# Designing a minibinder against tRNA-specific adenosine deaminase

The target is tRNA-specific adenosine deaminase from the Terrabacteria group.

Target sequence: MKQPDDVFYMGEALKEAEEALKHGEVPVGAVVVRNGEIVGRGRNGREEAFDISSHAEINAMKDAAKRLGRWDLSDCSLYVTLEPCLMCAGAILQARVRYLCFGACDEKAGAVVSNFYVFDSKNAYTPPLIDKNVLKNECECILKTFFGKRRLEER

Starting binder: GMTREERREELERRAEAIVDEANDLFRDHIRRGGYHDPELRAELRRRLRRLHARWDRIMAEID

The predicted pose of the binder on its target:
């Protein structure tokens, strides 16, 4: 179930998405939270870094791991403005993330509830608890700005 | 009189209403230019913490 604090942290993720937009990247942002403190931040950076793995989620989890001095994020929550793709959903499992919250669904590449259901599959990892549609309209609006399409507003 | 299911549904509706309040606070925060204003950000944080405390009390009754 969605929580009021999810709104604050998704707002911080949106701030990272705004930075991605300014740099000509698909505007996706993410934050990692531990004990009420943001310990990692990330934004989409594929074009700037020439790196297909430079997604907001990956960058935020790497930032948190570096700050915490460990790869294990099992006491952390991840907030991301767009539904994780297949690559990022796998990374979320590998990092043992406890809670995943995303704003907008990704009908084309989403791997949580849209095209794949990575966390519903039988596997050796404990999947995160999941909430979705937090600040959904705001998360969709920034993507629409980037793609110049009004199709998302009509849904 | 209220069944366990009816009581749970009422508590969930109240919890959802608090999240709706949180969404409204965020919308107002952005309208006021809050992304880059530390005082507005701190005010938003305080208000959301108060809403979260109310939400927590409701969730404790569901469990």
């Amino acid at each position: 179930m969605k929580q009021p604090d999810d709104v604050f942290y998704m707002g911080e993720a949106l701030k990272e998405a705004e930075e991605a937009l300014k740099h000509g990247e698909v505007p996706v942002g993410a934050v990692v939270v531990r004990n009420g403190e943001i310990v990692g931040r990330g934004r989409n950076g594929r074009e700037e870094a020439f790196d297909i793995s430079s997604h907001a989620e990956i960058n935020a989890m790497k930032d948190a791991a570096k700050r915490l001095g460990r790869w294990d994020l099992s006491d952390c929550s991840l907030y991301v403005t767009l539904e994780p793709c297949l690559m990022c959903a796998g990374a979320i499992l590998q990092a043992r993330v406890r809670y995943l919250c995303f704003g907008a669904c990704d009908e084309k590449a989403g791997a949580v509830v849209s095209n794949f259901y990575v966390f519903d599959s039988k596997n050796a990892y404990t999947p995160p608890l999941i909430d979705k549609n937090v600040l959904k309209n705001e998360c969709e609006c920034i993507l629409k700005t980037f793609f110049g399409k009004r199709r998302l507003e009509e849904r | 009189g209220m069944t366990r299911e009816e009581r749970r549904e009422e508590l969930e509706r109240r919890a959802e209403a608090i999240v709706d309040e949180a969404n409204d606070l965020f919308r107002d925060h952005i309208r006021r230019g809050g992304y880059h204003d530390p005082e507005l950000r701190a005010e938003l944080r305080r208000r959301l913490r108060r809403l979260h405390a109310r939400w927590d009390r409701i969730m404790a009754e569901i469990d």

All structures and binding outcomes here are computed predictions, not measurements.

## Step 1

What happens when the binder's second helix changes from R to M at position 41?

Result: The variant is predicted to bind far worse, so the starting design remains the incumbent, the best design so far. Binder R41 packs against target F8 and forms a salt bridge with target E12, despite lying near the target's positive K15 and R41. With methionine, the model finds no reliable binding arrangement. A neutral side chain cannot pair with E12, which may explain the loss.

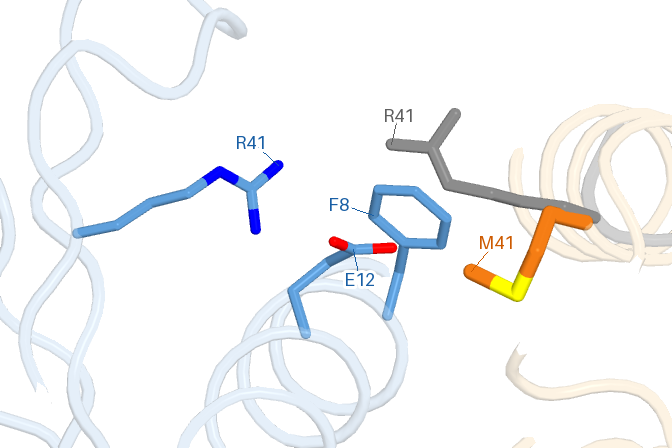
R to M at position 41 near target F8, E12 and R41, with the old side chain gray, the new one orange and target residues blue. These views use one predicted model apiece and draw its polar contacts as dashes; only those that persist from model to model count as bonds in the text.

## Step 2

How does A to L at position 22, in the binder's first helix, fare?

Result: This substitution is expected to reduce affinity sharply and is discarded. The alanine sits against target P4 and V7, whereas the leucine variant cannot be placed with confidence. The space probably fits a methyl group but not a bulky, branched chain.

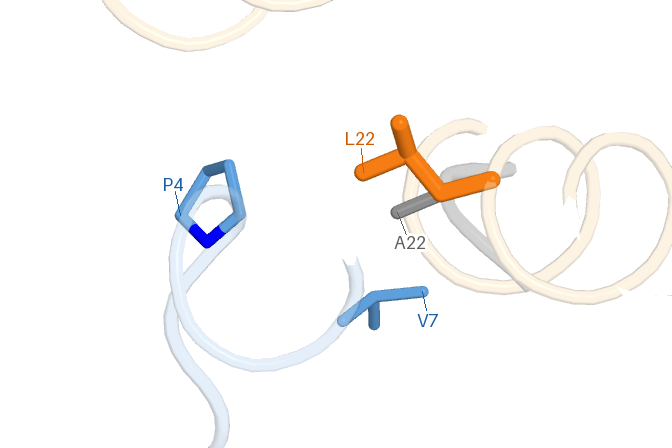
A to L at position 22, beside target P4 and V7.

## Step 3

What follows from W to D at position 55, in the binder's second helix?

Result: It scores far below the incumbent. The tryptophan lies against target M1, Q3 and P4 and hydrogen-bonds to the backbone of target K2. Aspartate offers neither a broad ring nor a side-chain hydrogen-bond donor, a likely reason that no convincing complex emerges.

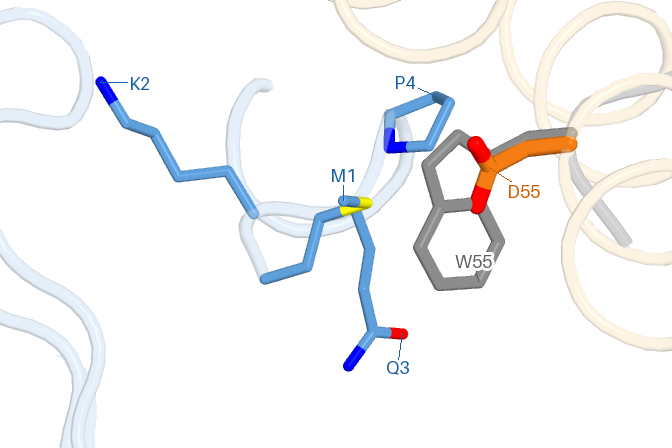
W to D at position 55, overlaid on the earlier design's pose, with target M1, K2, Q3 and P4.

## Step 4

One turn back along that helix, what does H to V at position 52 do?

Result: By the model, the variant is less likely to bind, and the incumbent stays. Histidine touches target Q3, P4 and D5 and hydrogen-bonds to the D5 backbone. Valine, which lacks polar side-chain atoms, keeps only the packing with P4 and D5.

Elsewhere, binder R45 loses its salt bridge to target D5, and binder A22 and F26 part from target V7 and L14, respectively. New contacts from binder I18 to target P4 and binder H36 to target E18 apparently do not compensate.

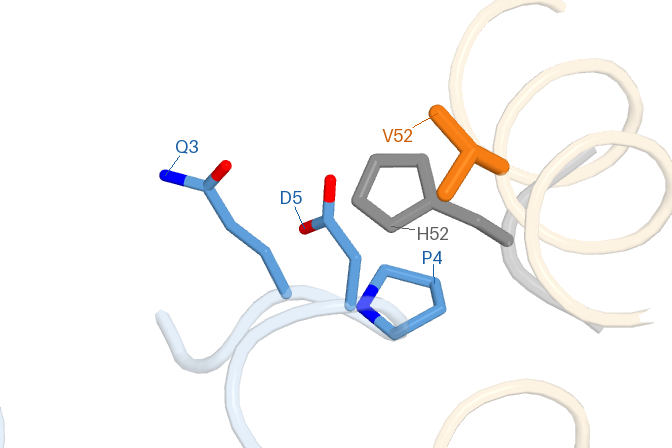
H to V at position 52, with target Q3, P4 and D5.

## Step 5

How does the binder respond to L to Y at position 48, in its second helix?

Result: It is predicted to bind worse, so leucine stays. Both side chains rest on target V7 and F8, but with tyrosine present, binder F26 loses touch with V7. The larger ring may disturb the neighboring packing.

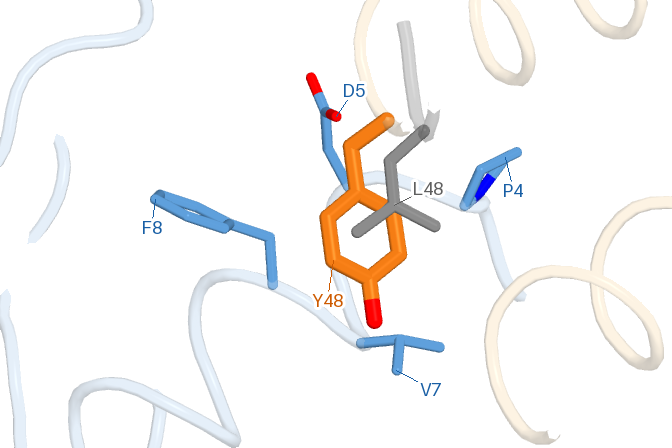
L to Y at position 48, near target P4, D5, V7 and F8.

## Step 6

What is the effect of L to M at position 51, on the same helix?

Result: The variant scores about level with the incumbent and is not adopted. Methionine contacts target P4 just as leucine does, suggesting that either nonpolar chain can cover the proline ring.

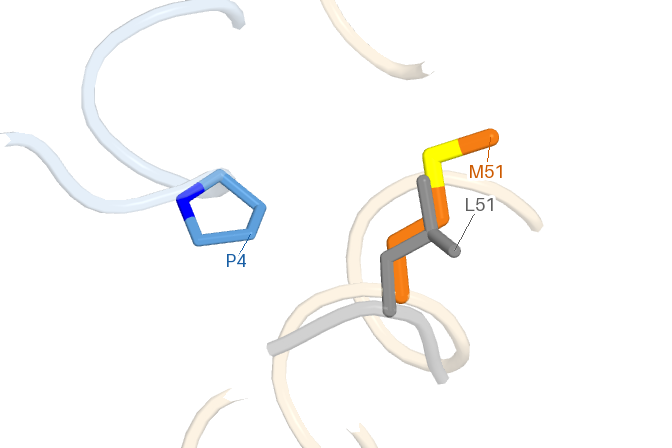
L to M at position 51, beside target P4.

## Step 7

In the binder's first helix, what comes of F to Y at position 26?

Result: Expected affinity is essentially unchanged, and phenylalanine is retained. Both rings lie against target V7, G11, L14 and L135. This largely nonpolar patch seems to tolerate the added hydroxyl without gaining from it.

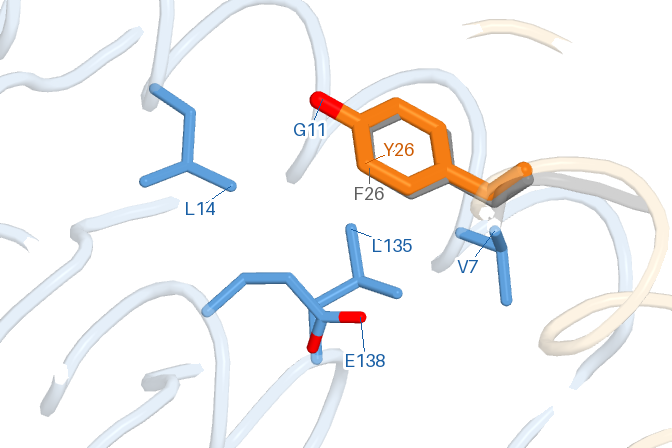
F to Y at position 26, with target V7, G11, L14, L135 and E138.

## Step 8

How does R to L at position 45, in the binder's second helix, compare with the incumbent?

Result: The model makes it far less likely to bind. Arginine forms a salt bridge with target D5, packs against target F8 and hydrogen-bonds to target Y9. Leucine can supply neither polar interaction, which plausibly explains why the variant has no dependable placement on the target.

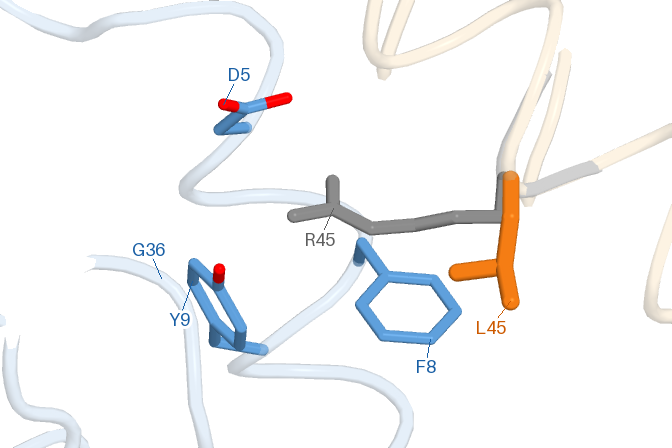
R to L at position 45, overlaid on the earlier design's pose, with target D5, F8, Y9 and G36.

## Step 9

What does a charge reversal in the binder, R to E at position 41, do?

Result: A large reduction in affinity is expected, and arginine stays. Glutamate might complement the target's K15 and R41, but it would put a like charge where arginine pairs with target E12. No trustworthy complex is predicted. Together with the methionine result, this suggests that the E12 salt bridge outweighs the nearby repulsion.

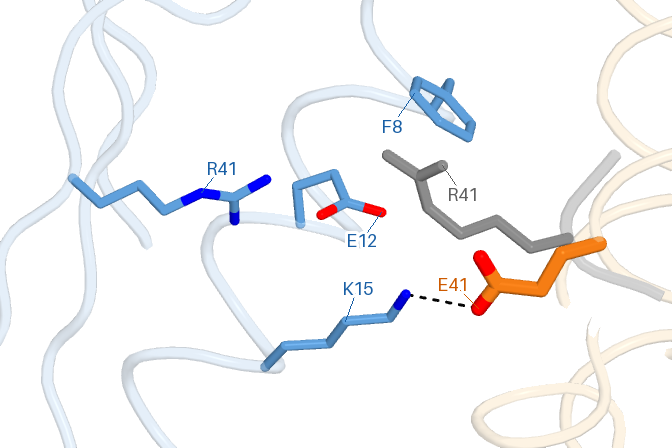
R to E at binder position 41, with target F8, E12, K15 and R41.

## Step 10

What happens with Y to L at position 35, in the loop between the binder's helices?

Result: The variant is predicted to bind better and becomes the incumbent. Tyrosine touches only target E18, while leucine packs against both K15 and E18, and binder H36 gains a hydrogen bond to E18. Charged residues have nonpolar stems, and leucine may fit these while letting its neighbor reach the glutamate's tip.

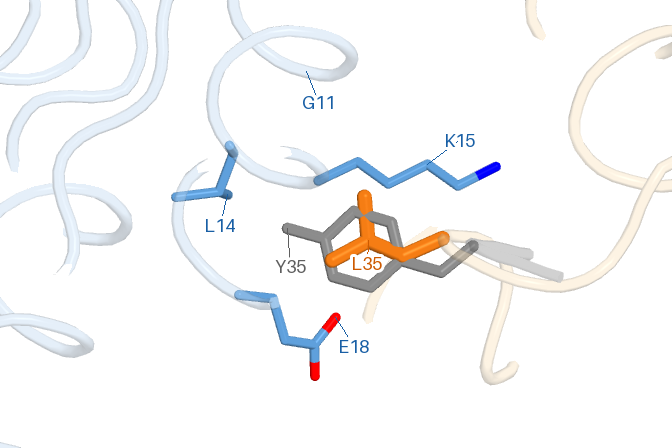
Y to L at position 35, near target G11, L14, K15 and E18.

## Step 11

With L35 now in the binder, how does A to L at position 22 fare?

Result: It scores far below the new incumbent. As in step 2, replacing the alanine that nestles against target P4 and V7 leaves the binding arrangement uncertain. The loop change seems to create no extra room here.

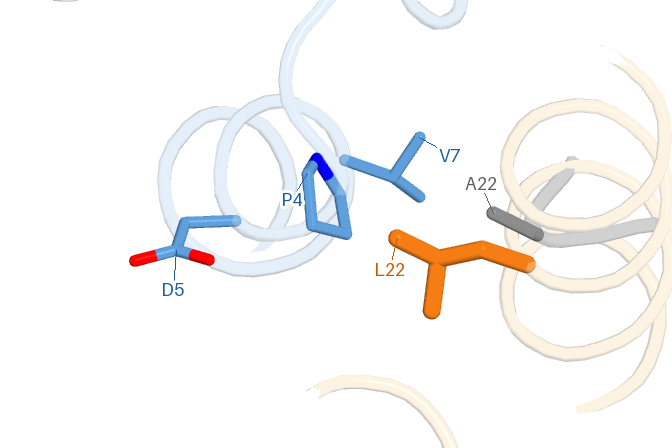
A to L at position 22, with target P4, D5 and V7.

## Step 12

What does L to E at position 48 do in the binder's second helix?

Result: Predicted binding is much worse, and the substitution is dropped. The leucine covers target V7 and F8, while glutamate yields no credible complex. Burying a charge beside those nonpolar residues, close to the target's acidic D5, is probably costly.

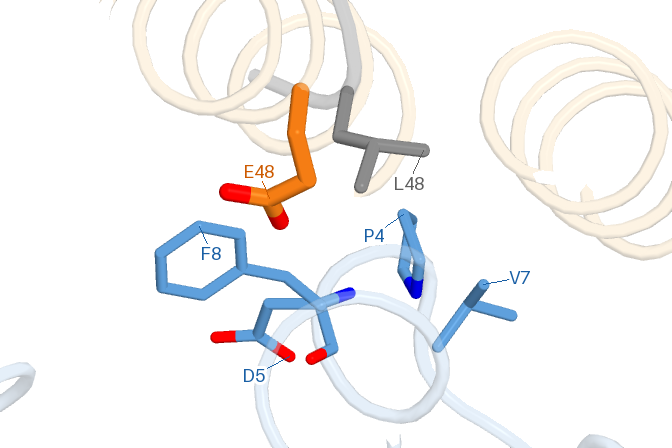
L to E at position 48, near target P4, D5, V7 and F8.

## Step 13

How does H to V at position 52 behave in the binder carrying L35?

Result: It is again expected to reduce affinity, so histidine stays. Valine still touches target P4 and D5 but gives up Q3 and the hydrogen bond to the D5 backbone. Binder I18 and V19 gain contact with target P4, and binder L35 with target G11. Meanwhile, binder A22 loses target V7, and binder F26 loses target L14 and E138. Such scattered changes in both attempts suggest that histidine helps set how the whole binder sits.

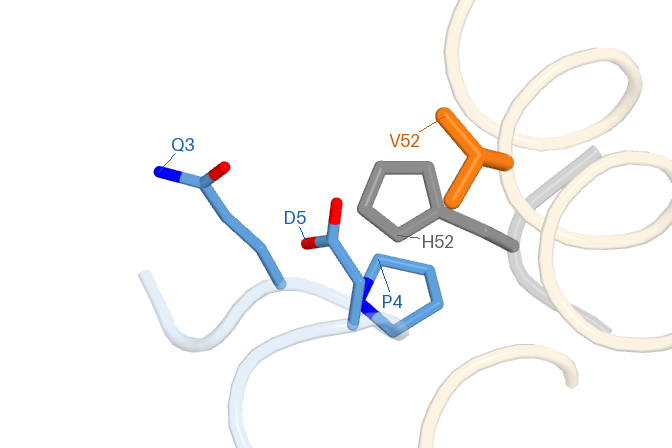
H to V at position 52, beside target Q3, P4 and D5.

## Step 14

What is the effect of W to Y at position 55, in the binder's second helix?

Result: The variant scores below the incumbent and is set aside. Tyrosine preserves the packing with target M1, Q3 and P4 and the hydrogen bond to the K2 backbone, but loses the packing against K2 that tryptophan has in this incumbent. Binder R45 gains a hydrogen bond to the backbone of target G36. The smaller ring seems a partial substitute, consistent with a milder loss than aspartate causes.

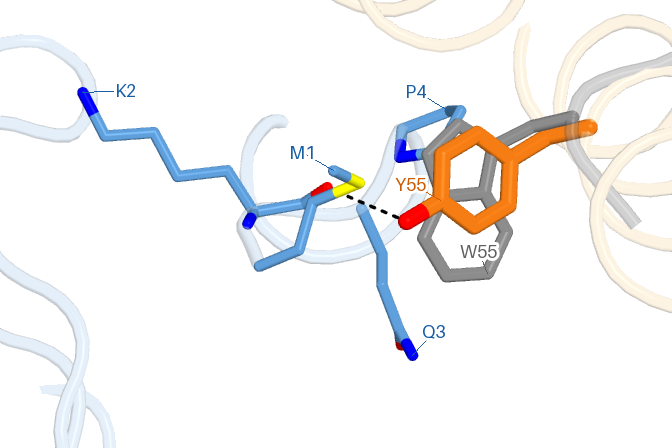
W to Y at position 55, with target M1, K2, Q3 and P4.

## Step 15

What follows from F to L at position 26, in the binder's first helix?

Result: Binding becomes far less likely, by the model, and the incumbent holds. Phenylalanine spans target V7, G11, L14, L135 and E138, whereas the leucine variant has no well-defined position on the target. Since tyrosine is tolerated, this patch appears to need an aromatic ring's reach and flat face.

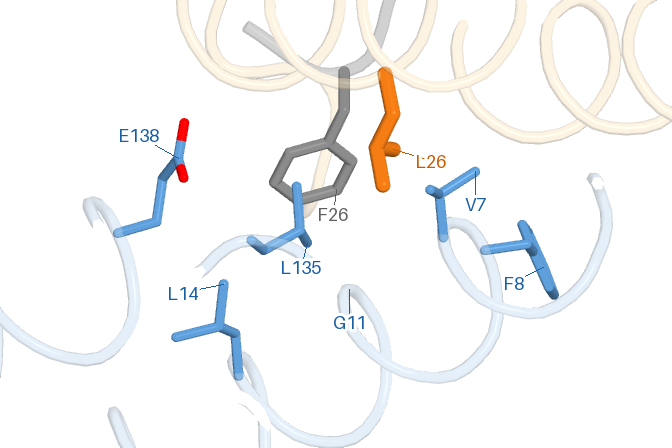
F to L at position 26, with target V7, F8, G11, L14, L135 and E138.

## Step 16

How does L to N at position 48, in the binder's second helix, fare?

Result: This substitution is expected to enhance affinity and joins L35 in the incumbent. In place of leucine's contacts with target V7 and F8, asparagine packs against target P4 and hydrogen-bonds to the P4 backbone and to D5. Binder V19 also reaches P4, while binder F26 loses target E138 and binder R41 loses target F8. A compact, neutral amide can donate hydrogen bonds, which may be why it suits a site where bulky tyrosine and charged glutamate do not.

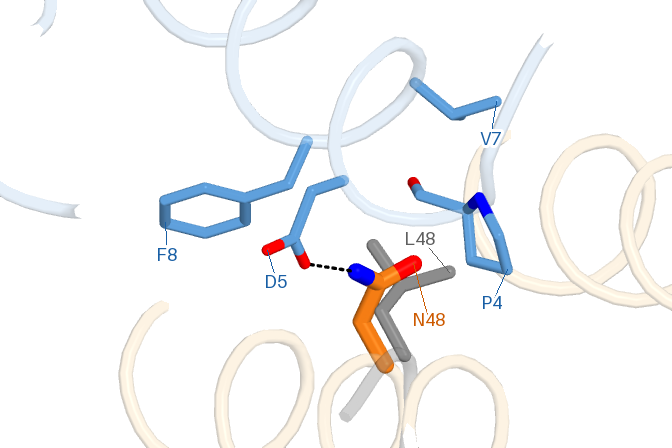
L to N at position 48, near target P4, D5, V7 and F8.

## Step 17

One turn farther along that helix, what does L to K at position 51 do?

Result: The variant is predicted to bind far worse and is not kept. Leucine rests on target P4, but with lysine the model cannot settle on a complex. Given the earlier tolerance of methionine, the charge is a likelier problem than a long, flexible chain.

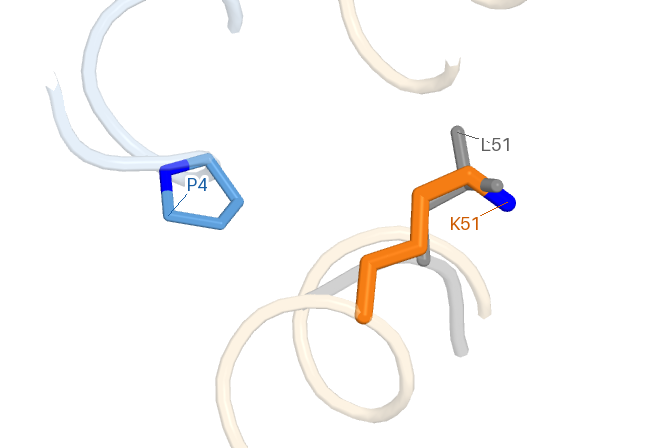
L to K at position 51, beside target P4.

## Step 18

In the binder's loop, what comes of H to F at position 36?

Result: It scores about the same as the incumbent, which keeps histidine. Phenylalanine trades the hydrogen bond to target E18 for packing against target K15, E18, E19 and K22. Binder R41 also comes against target K15, bringing like charges together. The gains and costs may cancel, so touching more residues need not improve a design.

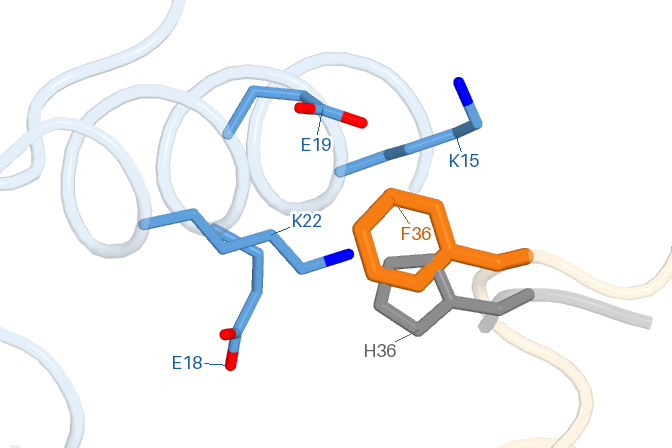
H to F at position 36, with target K15, E18, E19 and K22.

## Step 19

What happens with N to T at position 23, in the binder's first helix?

Result: The variant is more likely to bind, by the model, and becomes the incumbent. Both side chains only graze target V7 and L135, so their own contacts do not explain the gain. Elsewhere, binder R27 now packs against target E138, and binder H52 adds a hydrogen bond to target D5. The benefit may be indirect.

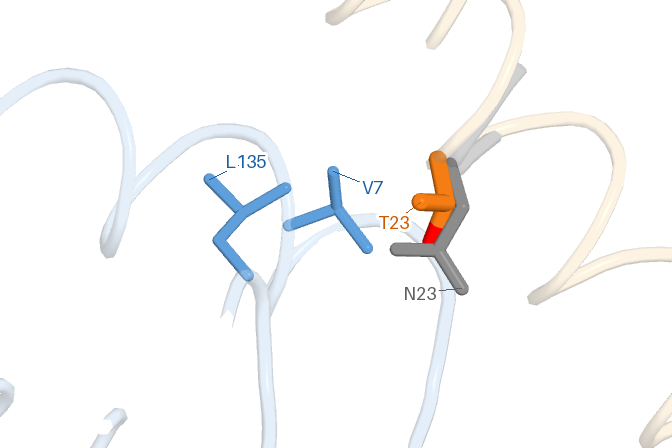
N to T at position 23, near target V7 and L135.

## The final design and what this target favors

The best design combines Y to L at position 35, L to N at position 48 and N to T at position 23. It is predicted to bind far better than the starting design, with a confidently modelled interface.

Final binder: GMTREERREELERRAEAIVDEATDLFRDHIRRGGLHDPELRAELRRRNRRLHARWDRIMAEID

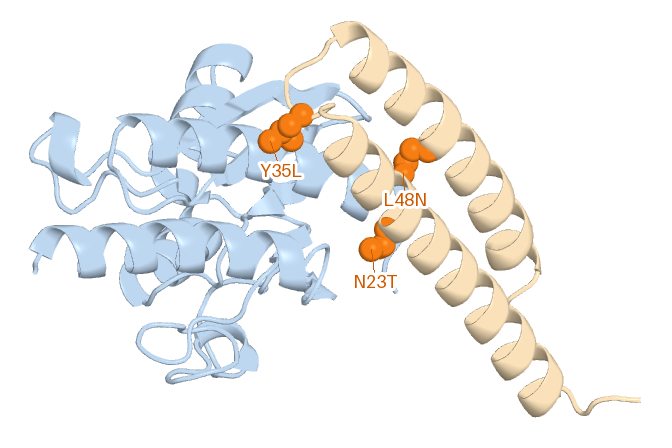
The final complex, with the target pale blue, the binder pale orange and side chains that differ from the start as orange spheres.

The predictions favor two aromatic anchors on the binder: tryptophan at 55 over target M1 to P4, and phenylalanine or tyrosine at 26 against target V7, G11, L14 and L135. Around target P4 and D5, they favor a small alanine at binder position 22, leucine or methionine at 51, and hydrogen-bonding side chains at 48 and 52, namely asparagine and histidine. Binder arginines at 41 and 45 pair with target E12 and D5, respectively.

In the binder's loop, leucine at 35 suits target K15 and E18, while 36 accepts histidine or phenylalanine. Threonine is preferred to asparagine at 23, for reasons that remain unclear.

By the model, a binder should avoid extra bulk at 22 or 48, a negative charge at 48, a positive charge at 51 and valine at 52. Replacing either salt-bridging arginine, removing the ring at 26, or shrinking or removing the ring at 55 is also expected to reduce affinity.